# Mutating a minibinder against a bacterial phosphonate transporter

Target, a bacterial phosphonate transporter: MEAEEEKKEDLVHCIYTSASTIEFTPEDITELLEKARRNNDKLGVSGMLLYDEGSFFQVLEGDPQVVARLLKTIQNDKRHDKVVKIIYEDIEERDFSEWTMGYSGASRSDLQSIDGLNDFFQTNNTFVELDEGRAKKLLSAFKDGKWRTSIN

Starting minibinder: NEALERYIELLRTIRYEDPVRDANRRFGLLFGIFRELRKMPKGSPAERDAVRRTLEILEPFDDINSLSAKENLRRRLQ

Folding the sequences together gives this model.
């Protein structure tokens, strides 16, 4: 018998993208992440954030009502532009339970190495142009450990 | 657990040619490590040993992901 699961029966994940209204410095990113970690911890939200060349790809996991309210707060934040909710769906378990907000400043070359996404990221596309299928491929590639086992 | 041992060894041998790339690699490896730790009996000697080894490797790193991971790993040892 594996360790006791703490999965909540009503869990969703929300996948959304956005563009920044200004160029984020490393210090700006650090402050953003510290605030997100504290807020997500209080709300029982977990997730991750990818950043590449002025756009964000974010996953939020948690209670449906909490996640929906958090997304509305993010959509009203003037530091974000072009917020696009791509996916909102029930999940059986958290993928990022240890992370109130994990962070990756994914390099363009790492993104270009993902099967099914290499052409997409070889053009001038950012995360805000992702459709649902590509967003799921990106999340799946991360979950399958592609960055963990294929790092040069 | 072969996957867990591989992730920990990769975490130990990371070379820091580019700080951003190194941090991304660490995050990915930590994600895999935590996934494997979730499969283990809580508090088992094997789990505790893997947690201690991962903490030792992470000690010199202070990026936000490493700090978050160390906090979680320390709680697992309590």
């Amino acid at each position: 018998m594996e360790a006791e699961e703490e999965k909540k029966e009503d869990l969703v994940h929300c996948i959304y993208t956005s563009a920044s209204t200004i160029e984020f410095t490393p210090e700006d990113i650090t402050e953003l992440l510290e605030k997100a970690r504290r807020n997500n911890d209080k709300l029982g939200v977990s997730g991750m954030l990818l950043y590449d060349e002025g756009s964000f790809f974010q996953v939020l996991e948690g209670d449906p009502q909490v996640v929906a309210r958090l997304l509305k707060t993010i959509q009203n934040d003037k530091r974000h532009d072009k917020v696009v909710k791509i996916i909102y769906e029930d999940i059986e378990e958290r993928d990022f339970s240890e992370w109130t907000m994990g962070y990756s400043g994914a390099s363009r070359s790492d993104l270009q190495s993902i099967d099914g996404l290499n052409d997409f990221f070889q053009t001038n596309n950012t995360f805000v142009e992702l459709d649902e299928g590509r967003a799921k491929k990106l999340l799946s590639a991360f979950k399958d450990g592609k960055w963990r086992t294929s790092i040069n | 657990n072969e996957a867990l041992e591989r992730y920990i060894e990769l975490l130990r041998t990371i070379r820091y040619e580019d700080p951003v790339r190194d941090a991304n690699r660490r995050f990915g490896l930590l994600f895999g490590i935590f996934r494997e730790l979730r499969k283990m009996p809580k508090g088992s000697p094997a789990e505790r040993d893997a947690v201690r080894r991962t903490l030792e490797i992470l000690e010199p790193f202070d990026d936000i992901n490493s700090l978050s991971a160390k906090e979680n790993l320390r709680r697992r040892l309590q």

All structures and binding effects here are model predictions, and experiments might show something different.

## F31P + S68E

Following F31P + S68E, the binder was predicted to bind about as strongly as before. In binder helix 2, Pro31 kept the phenylalanine's contacts with target Phe96, Phe142 and Lys143, and exchanged Asp95 for Trp99. In helix 4, Ser68 had only grazed the target, whereas Glu68 lay against target Trp99, hydrogen-bonded to Thr100 and formed a salt bridge with Arg37. The added contacts brought no net gain, so the starting design remained the parent.

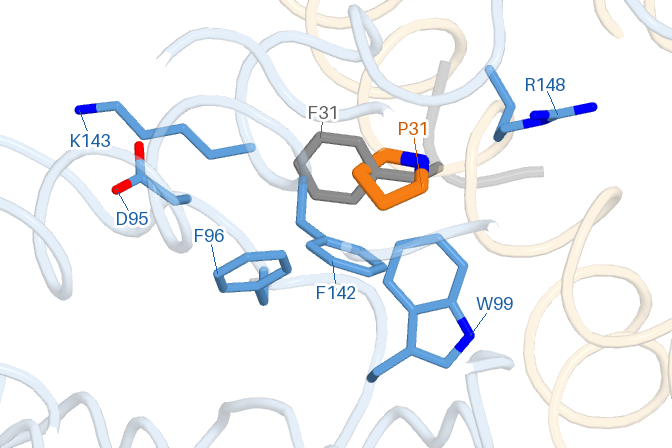
F31P near target Phe96, Trp99, Phe142 and Lys143, with the old side chain gray, the new one orange and target residues blue. Only one of the repeated predictions is pictured each time, with dashes for its possible hydrogen bonds; the discussion ignores those that don't recur across predictions.

## F34M + R38K + I64M + R76E

F34M + R38K + I64M + R76E was predicted to be worse, and the mutant had no reliable pose. In the parent, binder Phe34 rested on target Glu98 and Trp99, Ile64 touched Leu33, Glu34 and Arg37, and both arginines formed salt bridges with Glu98. R76E may have turned attraction into repulsion, although it was not tested alone.

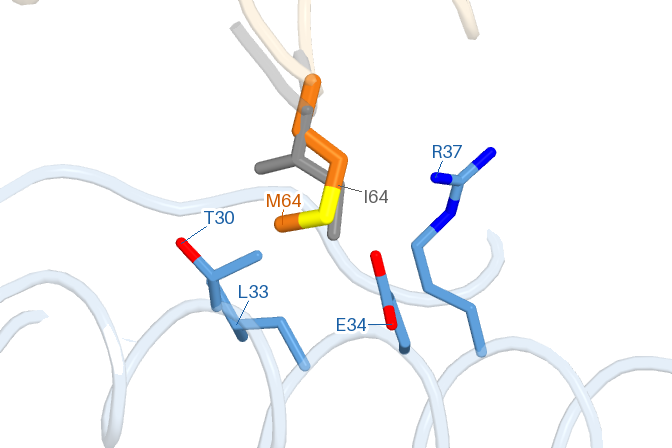
I64M near target Leu33, Glu34 and Arg37.

## Y7A + F31L + F34D + K42E

What Y7A + F31L + F34D + K42E produced was much weaker predicted binding, with no dependable placement. Three of the binder's contacting aromatics went at once, while Lys42, in a loop, had made no lasting contact. Asp34 would put a negative charge beside target Glu98, one plausible cause.

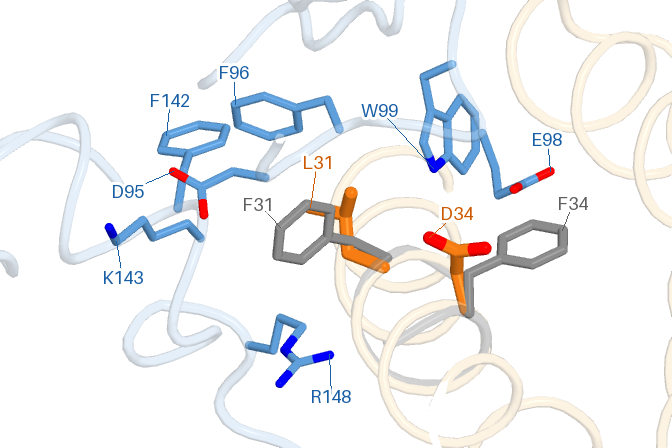
F31L and F34D near target Phe96, Glu98, Trp99 and Phe142.

## R6L + F31P + I64P + S68E

In the R6L + F31P + I64P + S68E mutant, predicted binding was stronger than in the parent. Binder Pro31 again sat among target Phe96, Trp99, Phe142 and Lys143, and Glu68 hydrogen-bonded to Thr100, this time without the salt bridge. Pro64 kept only target Arg37 of the isoleucine's partners, and position 6 in helix 1 made no stable contact before or after.

Since F31P + S68E had been neutral, the gain apparently needed R6L, I64P or both, for reasons the contacts leave unclear. This mutant became the parent.

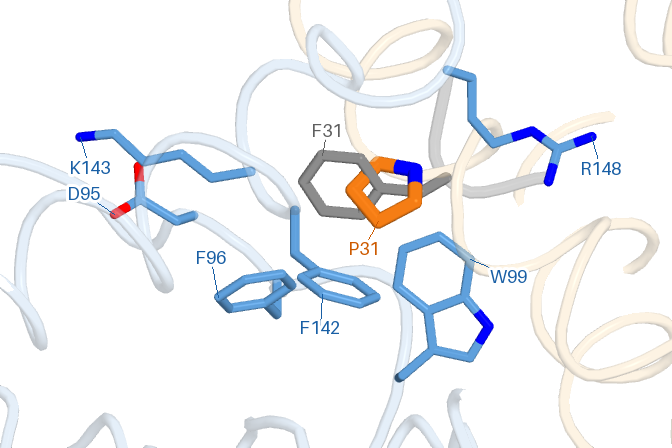
F31P near target Phe96, Trp99, Phe142 and Lys143.

## L6N + F27L + F34L

Given L6N + F27L + F34L, the model expected greatly diminished binding and could not place the binder with confidence. Binder Phe27 in helix 2 had nestled among target Met48, Phe96, Trp99, Gly102, Tyr103 and Phe142, and Phe34 had also met Trp99. Leucines probably cover this aromatic surface less well, though Asn6 may have contributed.

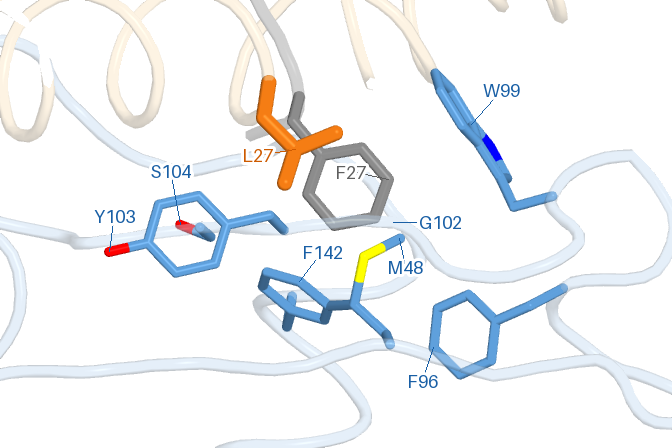
F27L near target Met48, Trp99, Tyr103 and Phe142.

## R25F + E68Q

With R25F + E68Q, the binder was predicted to hold the target far more loosely. In helix 2, Phe25 removed a positive charge near target Arg148 and touched Ile151, while Gln68 kept the glutamate's contacts with target Trp99 and Thr100. Binder Tyr7 and Arg35 both lost target Asp144, but these changes hardly explain so large a drop.

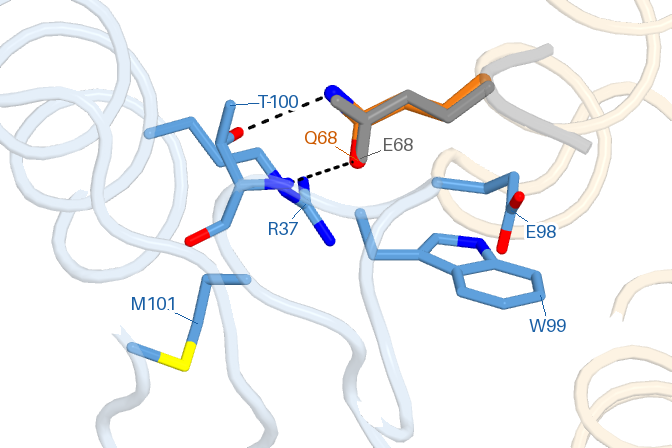
E68Q near target Arg37, Trp99 and Thr100.

## L30N + G32Y + E68K

Following L30N + G32Y + E68K, the binder was predicted to bind far more weakly, and its pose was uncertain. Each mutation offered a possible reason. Asn30 put a polar group where leucine had met target Trp99, Tyr32 added bulk where glycine skirted target Phe142 to Gly145, and Lys68 reversed a charge near target Arg37.

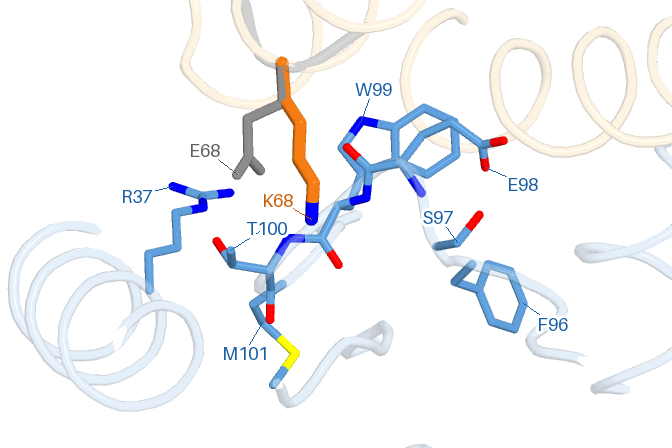
E68K laid onto the parent's pose, near target Arg37, Trp99 and Thr100.

## Y7F + L10F + G28S

Y7F + L10F + G28S was predicted to be better. In helix 1, Phe7 gave up the tyrosine's hydrogen bond to the backbone of target Asp144 and settled against Gly145, Lys146 and Thr149. Binder Phe10 touched target Thr149, as leucine had. In helix 2, Ser28 reached target Trp147 and hydrogen-bonded to Arg148, both of which glycine had only brushed. Closer packing along this stretch may explain the gain, and all three mutations were carried forward.

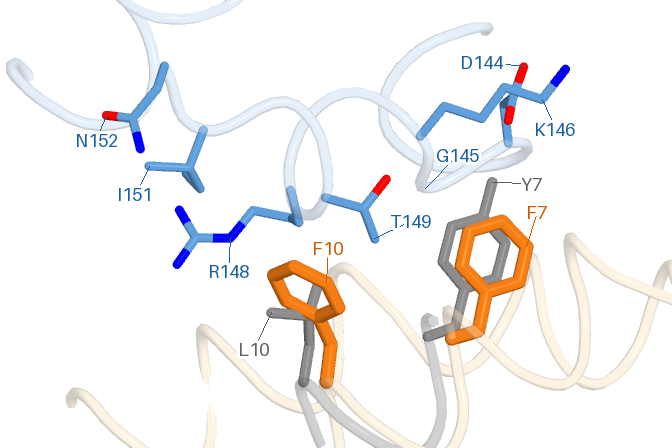
Y7F and L10F near target Gly145, Lys146 and Thr149.

## F7Y + F27Q + E68I

What F7Y + F27Q + E68I produced was a large fall in predicted binding, without a trustworthy pose. Earlier parents had accommodated Tyr7, so suspicion fell on the other two. Binder Gln27 put a polar amide into the target's aromatic cluster, and Ile68 had no side-chain group to hydrogen-bond with target Thr100.

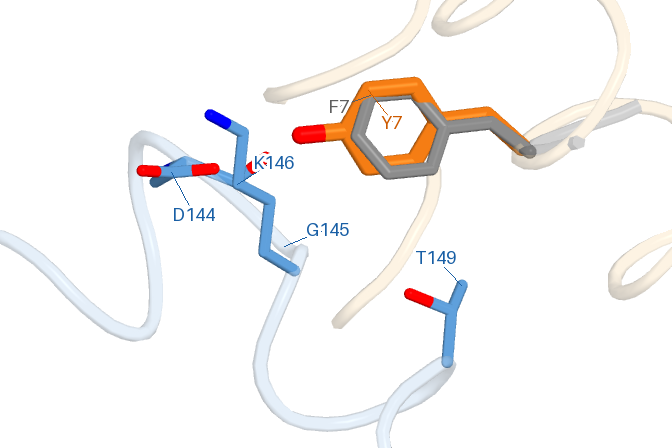
F7Y laid onto the parent's pose, near target Asp144, Gly145, Lys146 and Thr149.

## L30F

In the L30F mutant, predicted binding was much weaker than in the parent. Phe30 in helix 2 still touched target Trp99, but binder Pro31 and Asn65 lost their contacts with that tryptophan, and Pro64 lost target Arg37. The larger ring seemingly pushed its neighbors away, which a new hydrogen bond from binder Asn72 to the target Glu98 backbone did not offset.

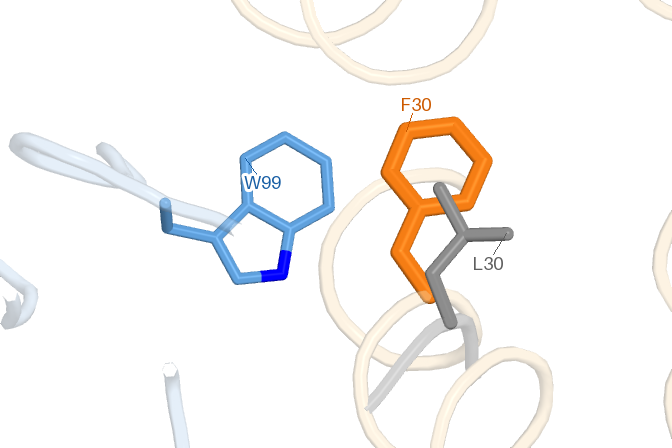
L30F beside target Trp99.

## F7L

Given F7L, the model expected improved binding. Binder Leu7 kept target Gly145 and Thr149 but released Lys146. Elsewhere, binder Phe10 reached target Arg148, and Gly32 formed a backbone-to-backbone hydrogen bond with target Lys143, although binder Arg35 lost a salt bridge with Asp144. The smaller side chain may have let the binder sit closer. Leu7 passed into the new parent.

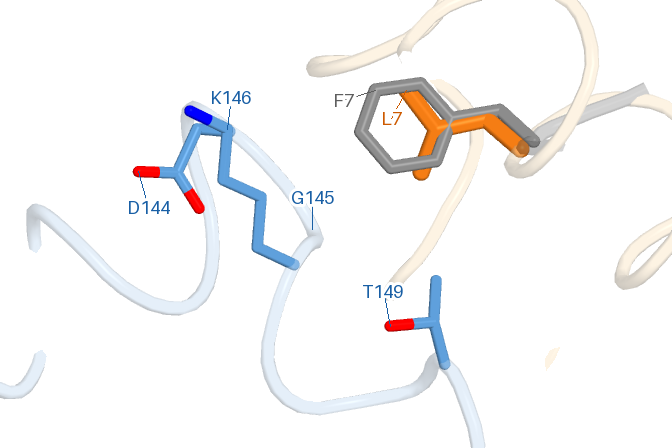
F7L near target Gly145, Lys146 and Thr149.

## F10A + R25F

With F10A + R25F, the binder was predicted to hold the target more tightly. Ala10 gave up the ring's contact with target Arg148 and scarcely reached Thr149, and binder Ser28 lost its hydrogen bond to Arg148. Phe25, however, lay against that arginine without the like charge of Arg25, and this relief may have outweighed the losses. Both mutations were kept. In hindsight, E68Q became the likelier cause of the R25F + E68Q drop, although the parents differed.

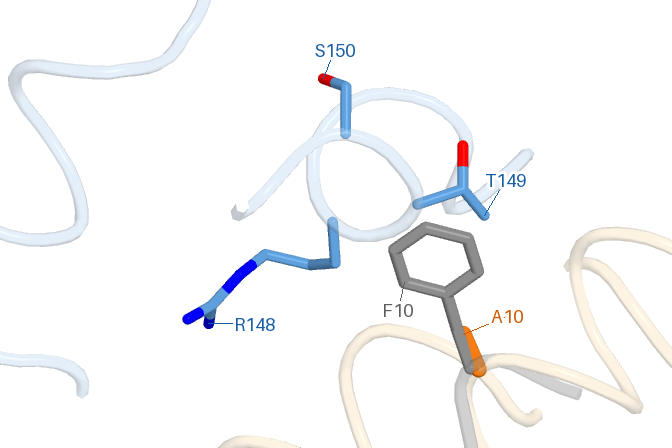
F10A near target Arg148, Thr149 and Ser150.

## E68Y

Following E68Y, the binder was predicted to bind far more weakly, and no convincing pose emerged. Binder Glu68 had lain on target Trp99 and hydrogen-bonded to both the backbone and side chain of Thr100. A bulky, neutral ring presumably could not reproduce that fit.

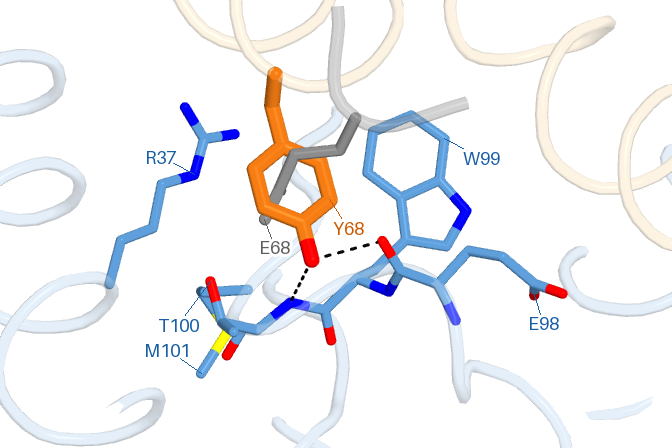
E68Y near target Arg37, Trp99 and Thr100.

## L7Y + F25P + E68Y

L7Y + F25P + E68Y was predicted to be far worse, again with an unresolved pose. E68Y alone had been enough for such a result. Binder Tyr7 restored bulk near target Gly145, and Pro25 removed the ring beside target Arg148 and might have distorted helix 2, but their effects could not be separated.

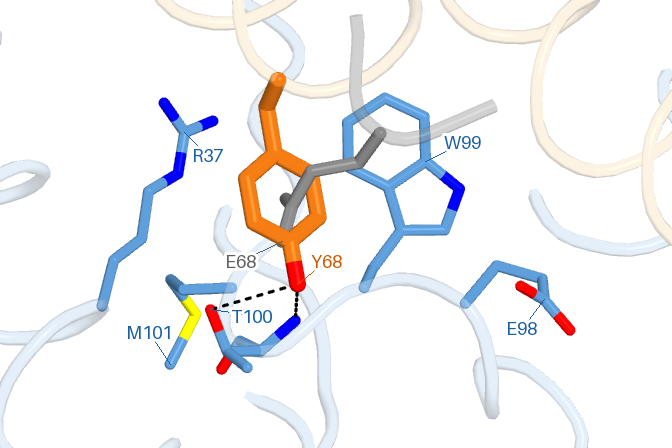
E68Y near target Glu98, Trp99 and Thr100.

## L29F

What L29F produced was weaker predicted binding. Phe29 in helix 2 kept the leucine's contact with target Arg148 and added Thr149, and binder Ser28 regained its hydrogen bond. However, binder Leu7 lost Thr149, suggesting that the ring had displaced a useful neighbor.

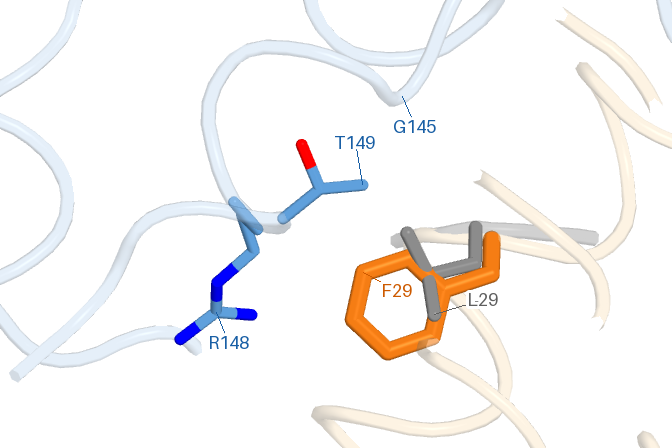
L29F near target Gly145, Arg148 and Thr149.

## L6P + N24H + E68I

In the L6P + N24H + E68I mutant, predicted binding was weaker than in the parent. Binder Pro6 came closer to target Thr149. His24 in helix 2 kept the asparagine's contacts with target Ser104 and Gly105 and added Tyr103. Ile68 still touched target Trp99 but made no hydrogen bonds to Thr100, a plausible cost, as was placing proline within helix 1.

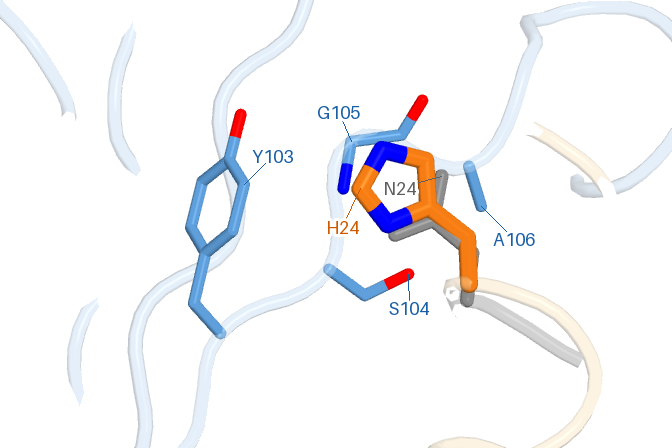
N24H near target Tyr103, Ser104 and Gly105.

## L29V + P31M + P64F + E68Q

Given L29V + P31M + P64F + E68Q, the model expected sharply diminished binding. Binder Met31 kept the proline's partners, Phe64 spread from target Arg37 onto Leu33, Glu34, Met101 and Tyr103, and Gln68 still hydrogen-bonded to target Thr100. However, Val29 all but left target Arg148, binder Leu7 lost both its partners, and binder Arg21 lost its salt bridge with target Asp110. Gains at helix 4 may have come at the expense of the other helices.

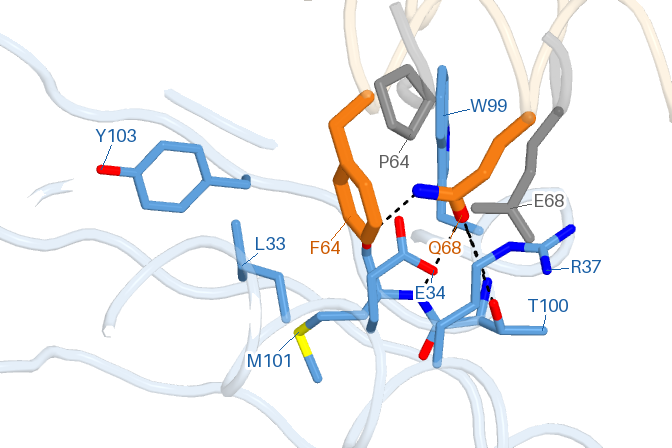
E68Q and P64F near target Leu33, Arg37, Thr100 and Tyr103.

## R35E + A69L

With R35E + A69L, the binder was predicted to hold the target far more loosely, in no well-defined pose. Binder Arg35 had only skimmed target Lys143 and Asp144, as Ala69 in helix 4 had skimmed Trp99. Glu35 may have repelled the aspartate, or Leu69 may have crowded the tryptophan.

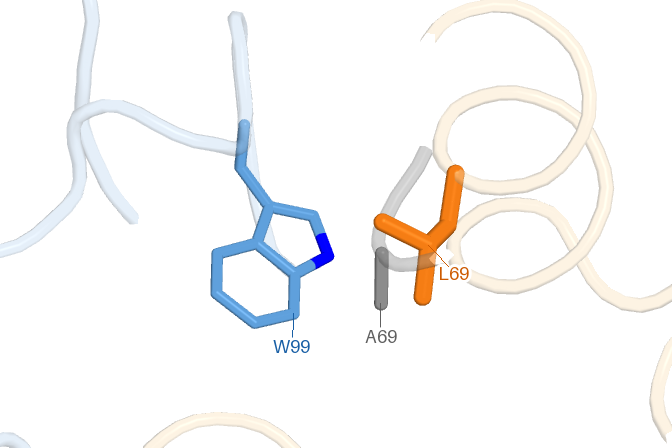
A69L beside target Trp99.

## L6Y + F25Y + N72S

Following L6Y + F25Y + N72S, the binder was predicted to bind about as strongly as before. Binder Tyr6 stayed peripheral, Tyr25 added a hydrogen bond to the backbone of target Arg148, and Ser72 kept the asparagine's contact with target Glu98. Binder Arg76 lost its salt bridge with Glu98, perhaps cancelling any gain. The parent was retained.

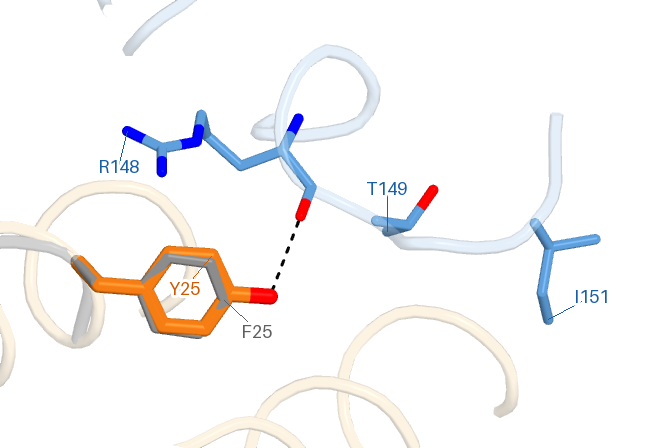
F25Y near target Arg148, Thr149 and Ile151.

## What this target wants from a binder

The best design was the F10A + R25F mutant, predicted to bind far better than the start. Overall, it carried R6L + Y7L + L10A + R25F + G28S + F31P + I64P + S68E.

Final sequence: NEALELLIEALRTIRYEDPVRDANFRFSLLPGIFRELRKMPKGSPAERDAVRRTLEILEPFDDPNSLEAKENLRRRLQ

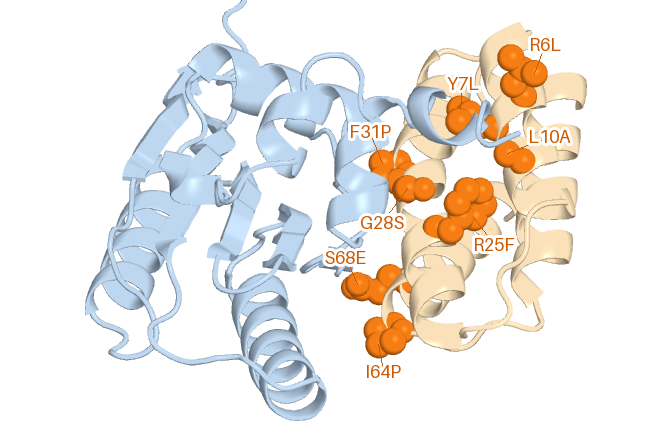
The final complex, with the target pale blue, the binder pale orange and side chains that differ from the start as orange spheres.

The predictions favored a closely fitted nonpolar core around target Trp99, Phe96 and Phe142, supplied by binder Phe27, Leu30, Pro31 and Phe34. Every mutant that replaced either phenylalanine fared worse, though none isolated the change. Along target Lys143 to Thr149, they favored leucines at binder positions 7 and 29, small residues at 28 and 32, and, less certainly, a neutral aromatic at 25 against Arg148.

Around that core, the favored design placed binder Glu68 against target Thr100, Arg38 and Arg76 against Glu98, and Arg21 against Asp110. Binder Asn24 and Asn65 hydrogen-bonded to the target backbone.

The predictions argued against larger rings at binder positions 7, 29 and 30, against replacing Glu68, and, more tentatively, against acidic residues facing target Glu98 or Asp144. Extra contacts did not reliably help, particularly when neighboring residues lost theirs.